Target, the flagellar assembly factor FliW from Paenibacillus: MLSQFNGIQVSFQGSILGFDELDTFVMEAVEETPFAYLNSIENPELSFLVTPPFQWYKNYELQLSDLLKKRLNTERPEEILVLSIVTIRDPQQASTINLMAPLIINVSRRVGLQHVFHEQTAYKTNSPLFADDQGEGGEK

Starting binder, a nanobody (VHH): EVQLVESGGGLVQAGESLRLSCAASGSGLNIASMGWYRQPPGKQREGVAAISFFGSISYAESVKGRFAISKANAKNTVYLQMNSLRPEDTAVYYCKVHANNRWYWGQGTQVTVSS

All structures and binding outcomes here are computed, and none comes from an experiment. Residues are numbered sequentially along each chain, not by an antibody scheme.

The site on FliW combines strand residues, including Y37, N39, S47 and L49, with loops that supply the acidic E45 and the hydrophobic F35, I88 and F130. In the starting model, the binder's CDR3 runs along target E45 and S47, its CDR2 sets F53 and F54 against the hydrophobic residues, and N30 in its CDR1 rests on target I88. Each candidate is built from and compared with the reference, the best design up to that point.

## Candidate 1: N101R

The CDR3 replacement N101R is predicted to diminish binding sharply. Arginine keeps the backbone hydrogen bond to target S47 and adds contact with target F48, but the binder shifts position. The longer, charged side chain may be hard to accommodate in the original arrangement.

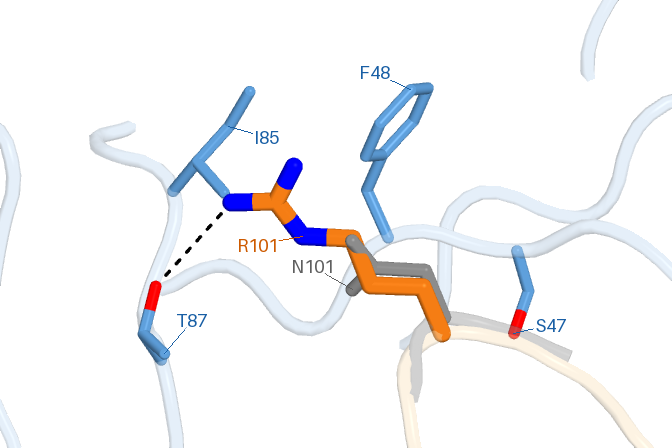
N101R with target S47, F48, I85 and T87, showing the old side chain in gray, the new one in orange and target residues in blue. In every panel, a dashed line is a polar contact in that particular model; the text goes by what most predictions agree on, which may be fewer bonds.

## Candidate 2: S58T

S58T, in CDR2, leaves predicted binding essentially unchanged. Serine has no consistent partner, while threonine's extra bulk reaches target E31. That contact appears to be worth little, and the replacement is not kept.

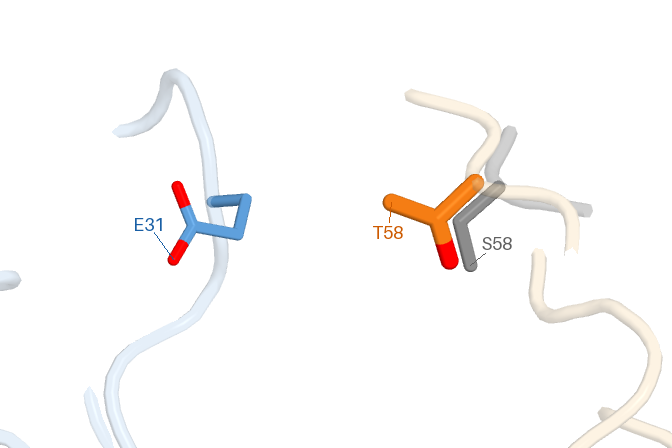
S58T with target E31.

## Candidate 3: I31N and F53T

Together, I31N in CDR1 and F53T in CDR2 are expected to hurt. Binder position 31 trades a glancing contact with target I88 for a hydrogen bond to the target R89 backbone. T53 still meets target I88 and bonds through its backbone to Q92, but gives up the ring's contacts with F35, L49 and F130.

Binder N30 also moves from target I88 to D90, binder S33 bonds to target Y37, and binder F54 leaves target W56. The new polar contacts may not repay the lost hydrophobic packing, although neither replacement is isolated.

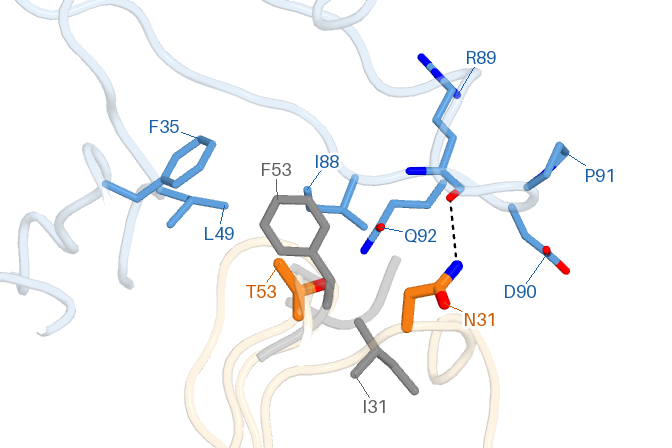
F53T and I31N with target F35, L49, I88, R89, D90 and Q92.

## Candidate 4: S56D and R102D

A large loss of binding is predicted for S56D in CDR2 with R102D in CDR3. In the reference, S56 only grazes target V30 and T33, whereas R102 forms a salt bridge with target E45. The candidate has no reliable bound model, but replacing that bridge with two neighboring negative charges is a plausible cause.

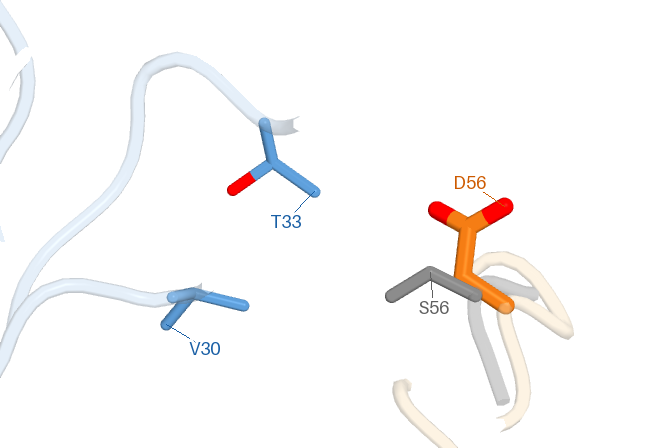
S56D laid onto the reference pose, with target V30 and T33.

## Candidate 5: H98L and W103N

Combining H98L and W103N in CDR3 is expected to hurt severely. Both original residues lie against target Y37 and hydrogen-bond to S47, and W103 also bonds to target N39 and the E45 backbone. The altered binder cannot be placed with confidence, probably because leucine lacks histidine's polar atoms and asparagine lacks tryptophan's broad ring. Their separate shares are unknown.

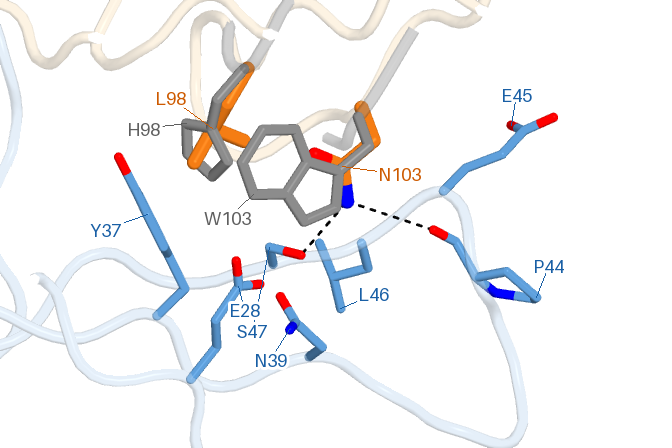
W103N and H98L with target Y37, N39, E45 and S47.

## Candidate 6: W103Y

On its own, W103Y is predicted to diminish binding. Tyrosine preserves the hydrogen bonds to target N39, S47 and the E45 backbone, but leans on N39 in place of Y37. Elsewhere, binder S33 gains a bond to target Y37 and binder F53 loses target L49. The smaller ring seems to cover this strand surface less well.

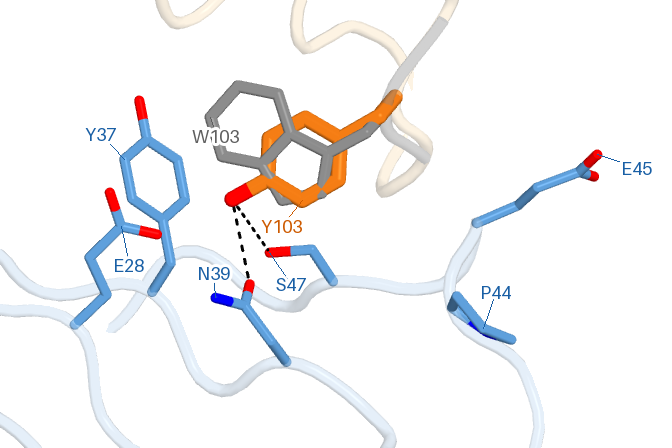
W103Y with target Y37, N39, E45 and S47.

## Candidate 7: S33R

S33R in CDR1 is expected to hurt. Where serine scarcely reaches target Y37, arginine lies against it and forms a salt bridge with target E28. However, binder F53 loses target L49 and binder F54 loses target W56, suggesting that the long side chain is accommodated at the expense of CDR2 packing.

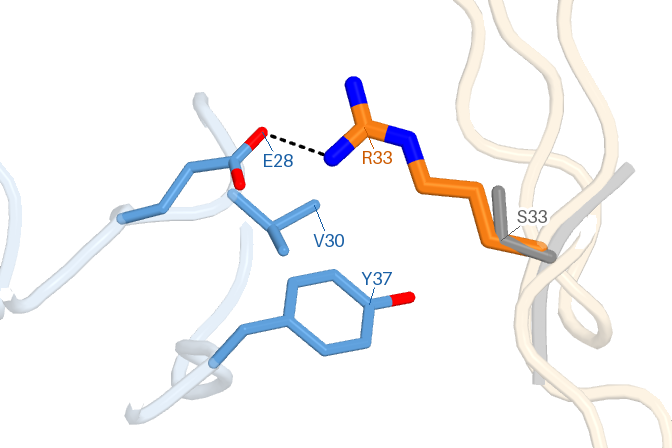
S33R with target E28, V30 and Y37.

## Candidate 8: N30I and R102D

Predicted binding falls steeply with N30I in CDR1 and R102D in CDR3. The original residues contact target I88 and E45, respectively, and no dependable pose emerges for the new pair. Candidate 4 shares both R102D and this outcome, which points to the charge reversal without isolating it.

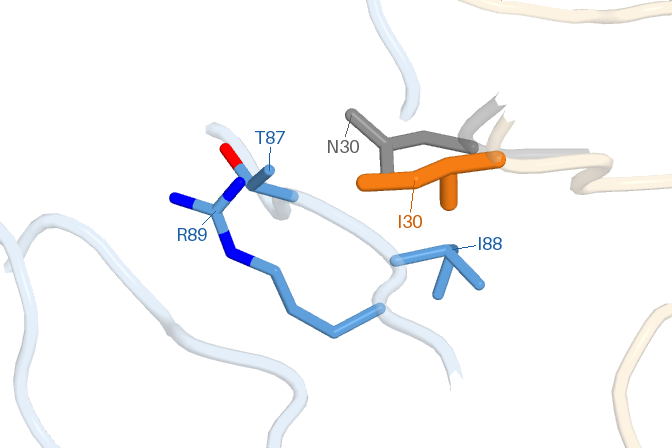
N30I laid onto the reference pose, with target T87, I88 and R89.

## Candidate 9: A32S

The CDR1 replacement A32S is predicted to boost binding. Alanine only brushes target Y37, L49 and I88, while serine hydrogen-bonds to Y37. Adding a polar partner with so little bulk apparently outweighs two losses: the contact of binder F53 with target L49, and a bond from binder H98 to target S47. A32S is carried forward in the new reference.

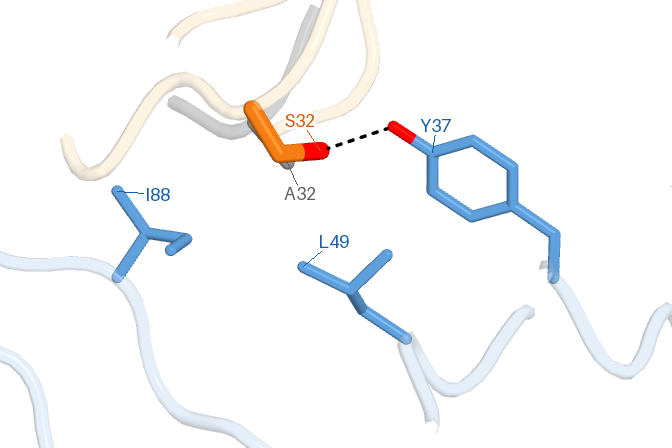
A32S with target Y37, L49 and I88.

## Candidate 10: F54P and W103D

F54P in CDR2 with W103D in CDR3 is expected to hurt greatly. The pair removes one aromatic ring from target F35 and F130 and another from target Y37 and S47, and the resulting pose is uncertain. Proline may also distort its loop, and aspartate brings negative charge near target E45, so either could be responsible.

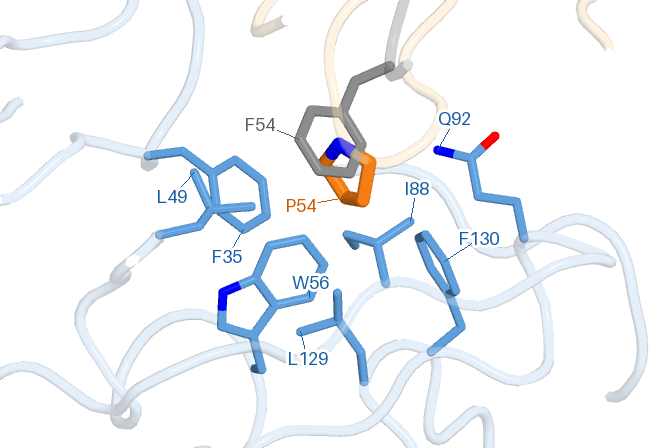
F54P with target F35, L49, W56, I88 and F130.

## Candidate 11: N30W

N30W is predicted to diminish binding. Tryptophan retains this CDR1 position's contact with target I88 and extends to target R89. The contacts do not explain the decline.

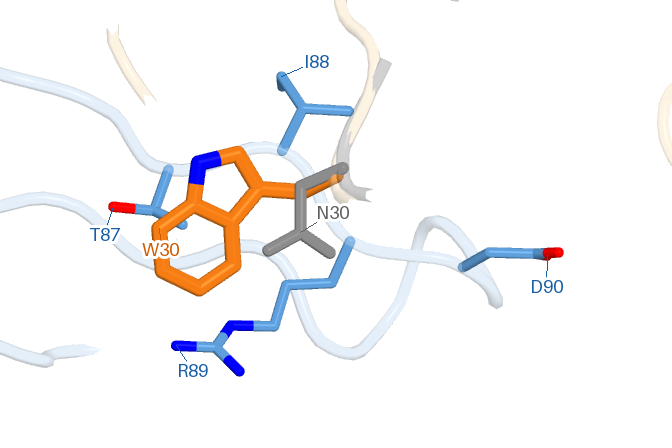
N30W with target T87, I88, R89 and D90.

## Candidate 12: S32K and F53I

Pairing S32K with F53I is predicted to diminish binding substantially. In the reference, S32 bonds to target Y37 and F53 rests against target I88 and Q92. No trustworthy complex is obtained for the candidate. Lysine may be too long for the space serine occupies, though isoleucine could also contribute.

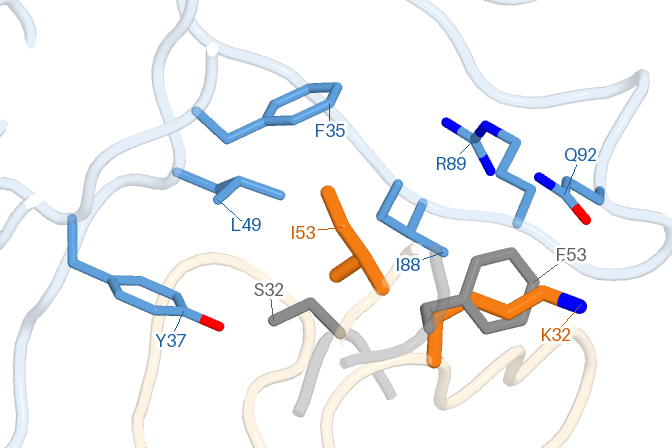
F53I and S32K with target F35, Y37, L49, I88 and Q92.

## Candidate 13: W103F

W103F is expected to hurt considerably. Phenylalanine maintains contact with target Y37 and S47 and the backbone bond to E45, but its ring cannot hydrogen-bond to N39 or S47. A new bond from binder S33 to target Y37 does not compensate. Tyrosine keeps those side-chain bonds and costs less, albeit against an earlier reference, so a polar group on the ring probably matters.

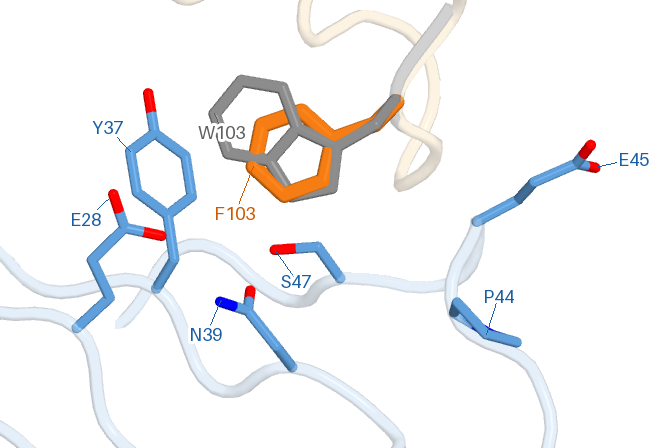
W103F with target Y37, N39, E45 and S47.

## Candidate 14: S33E and S52F

Together, S33E in CDR1 and S52F in CDR2 are expected to help. Glutamate turns a marginal contact with target Y37 into packing and a hydrogen bond. Binder position 52, previously without a stable partner, now sets a ring against target V30, T33, F35, Y37 and L49. Covering this largely hydrophobic patch is a plausible source of the gain, but the two contributions cannot be separated. Both replacements join A32S in the reference.

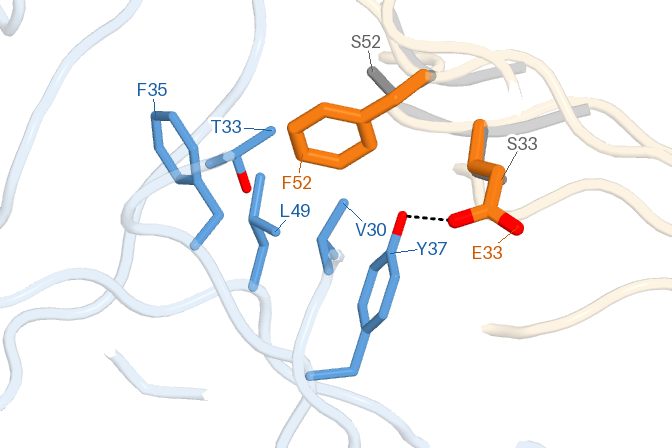
S52F and S33E with target V30, T33, F35, Y37 and L49.

## Candidate 15: S56T

Predicted binding holds about level with S56T in CDR2. Serine skims target E31 and T33, and threonine settles more firmly on T33. As at binder position 58, an added methyl group seems to offer little, and the reference stands.

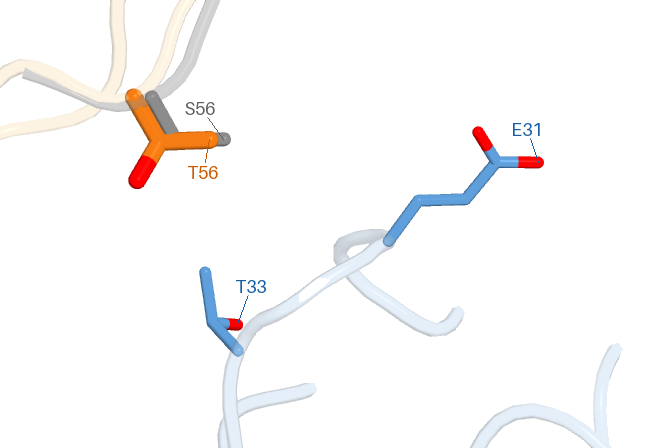
S56T with target E31 and T33.

## Candidate 16: N30H and F54W

The combination of N30H and F54W is predicted to be roughly neutral. H30 keeps target I88, bonds to its backbone and also reaches T87. W54 adds target T33 to the existing contacts with F35, W56 and F130. These additions may be minor or offset by other costs, and neither replacement is retained.

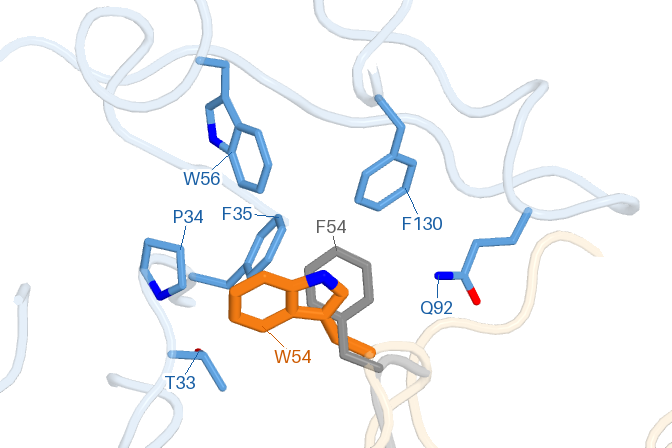
F54W with target T33, F35, W56 and F130.

## Candidate 17: F53G

F53G in CDR2 is predicted to boost binding. The ring's contacts with target F35, I88 and Q92 give way to a hydrogen bond from the glycine backbone to Q92, and binder F52 now reaches target I88. Binder N30 moves from target I88 to T87, binder S32 lies against target Y37 without its hydrogen bond, and binder F54 leaves target W56.

With F52 present, a ring at position 53 may be dispensable, and glycine may let the loop settle closer. T53 makes the same kind of bond to target Q92 in candidate 3, which lacks F52, so the benefit probably depends on context. F53G enters the reference.

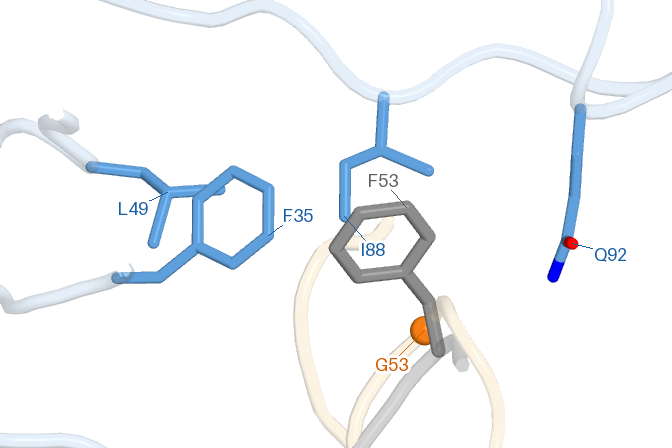
F53G with target F35, L49, I88 and Q92.

## Candidate 18: H98D and R102I

H98D and R102I, both in CDR3, are expected to hurt badly. In the reference, H98 contacts target Y37 and S47 and bonds to the S47 backbone, while R102 pairs with target E45. The candidate's placement is unreliable. Losing the histidine ring and the salt bridge while making the loop more negative likely disfavors this site, though neither replacement is tested alone.

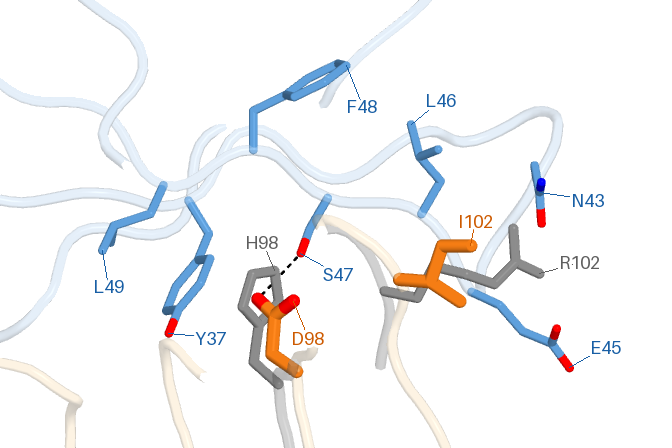
H98D and R102I with target Y37, E45 and S47.

## The resulting design and the target's preferences

The best design is candidate 17, which carries A32S, S33E, S52F and F53G. It is predicted to bind far better than the starting nanobody, and its interface is modelled with confidence.

Final sequence: EVQLVESGGGLVQAGESLRLSCAASGSGLNISEMGWYRQPPGKQREGVAAIFGFGSISYAESVKGRFAISKANAKNTVYLQMNSLRPEDTAVYYCKVHANNRWYWGQGTQVTVSS

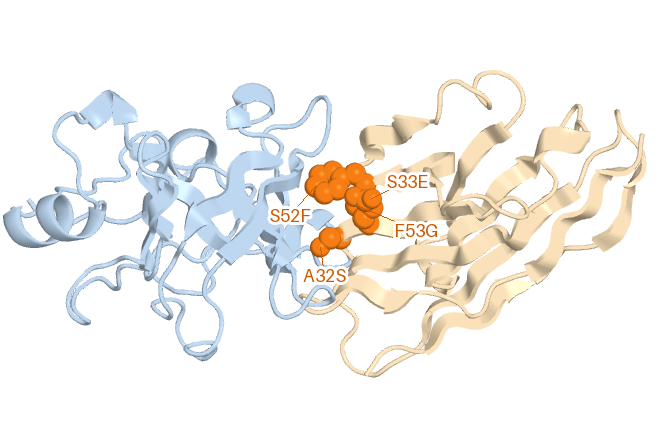
The whole final complex, with the target in pale blue, the binder in pale orange and side chains that differ from the start as orange spheres.

The predictions favor keeping CDR3 as it starts. Binder N101 and W103 pair backbone to backbone with target S47 and E45, H98 engages target Y37 and S47, and R102 offers a positive charge to target E45. Binder position 103 does best with a large aromatic ring that can also donate a hydrogen bond, and neither tyrosine nor phenylalanine matches tryptophan. Arginine at 101 is disfavored, as is every candidate with aspartate in this loop, although each of those carries a second replacement.

In CDR1, the favored arrangement surrounds target Y37 with a small serine at binder position 32 and a glutamate at 33, the latter introduced only alongside F52. In CDR2, it places aromatic rings at 52 and 54 on either side of a glycine. F52 covers target V30, T33, F35, L49 and I88, while F54 spans target F35, I88, Q92, S95, L129 and F130.

The predictions argue against bulky CDR1 replacements such as tryptophan at 30 or arginine at 33, and are indifferent to threonine at binder positions 56 and 58. Added contacts alone do not ensure a gain. The favored binder covers the hydrophobic patch around target F35 and engages target Y37 while preserving the hydrogen bonds and salt bridge of CDR3.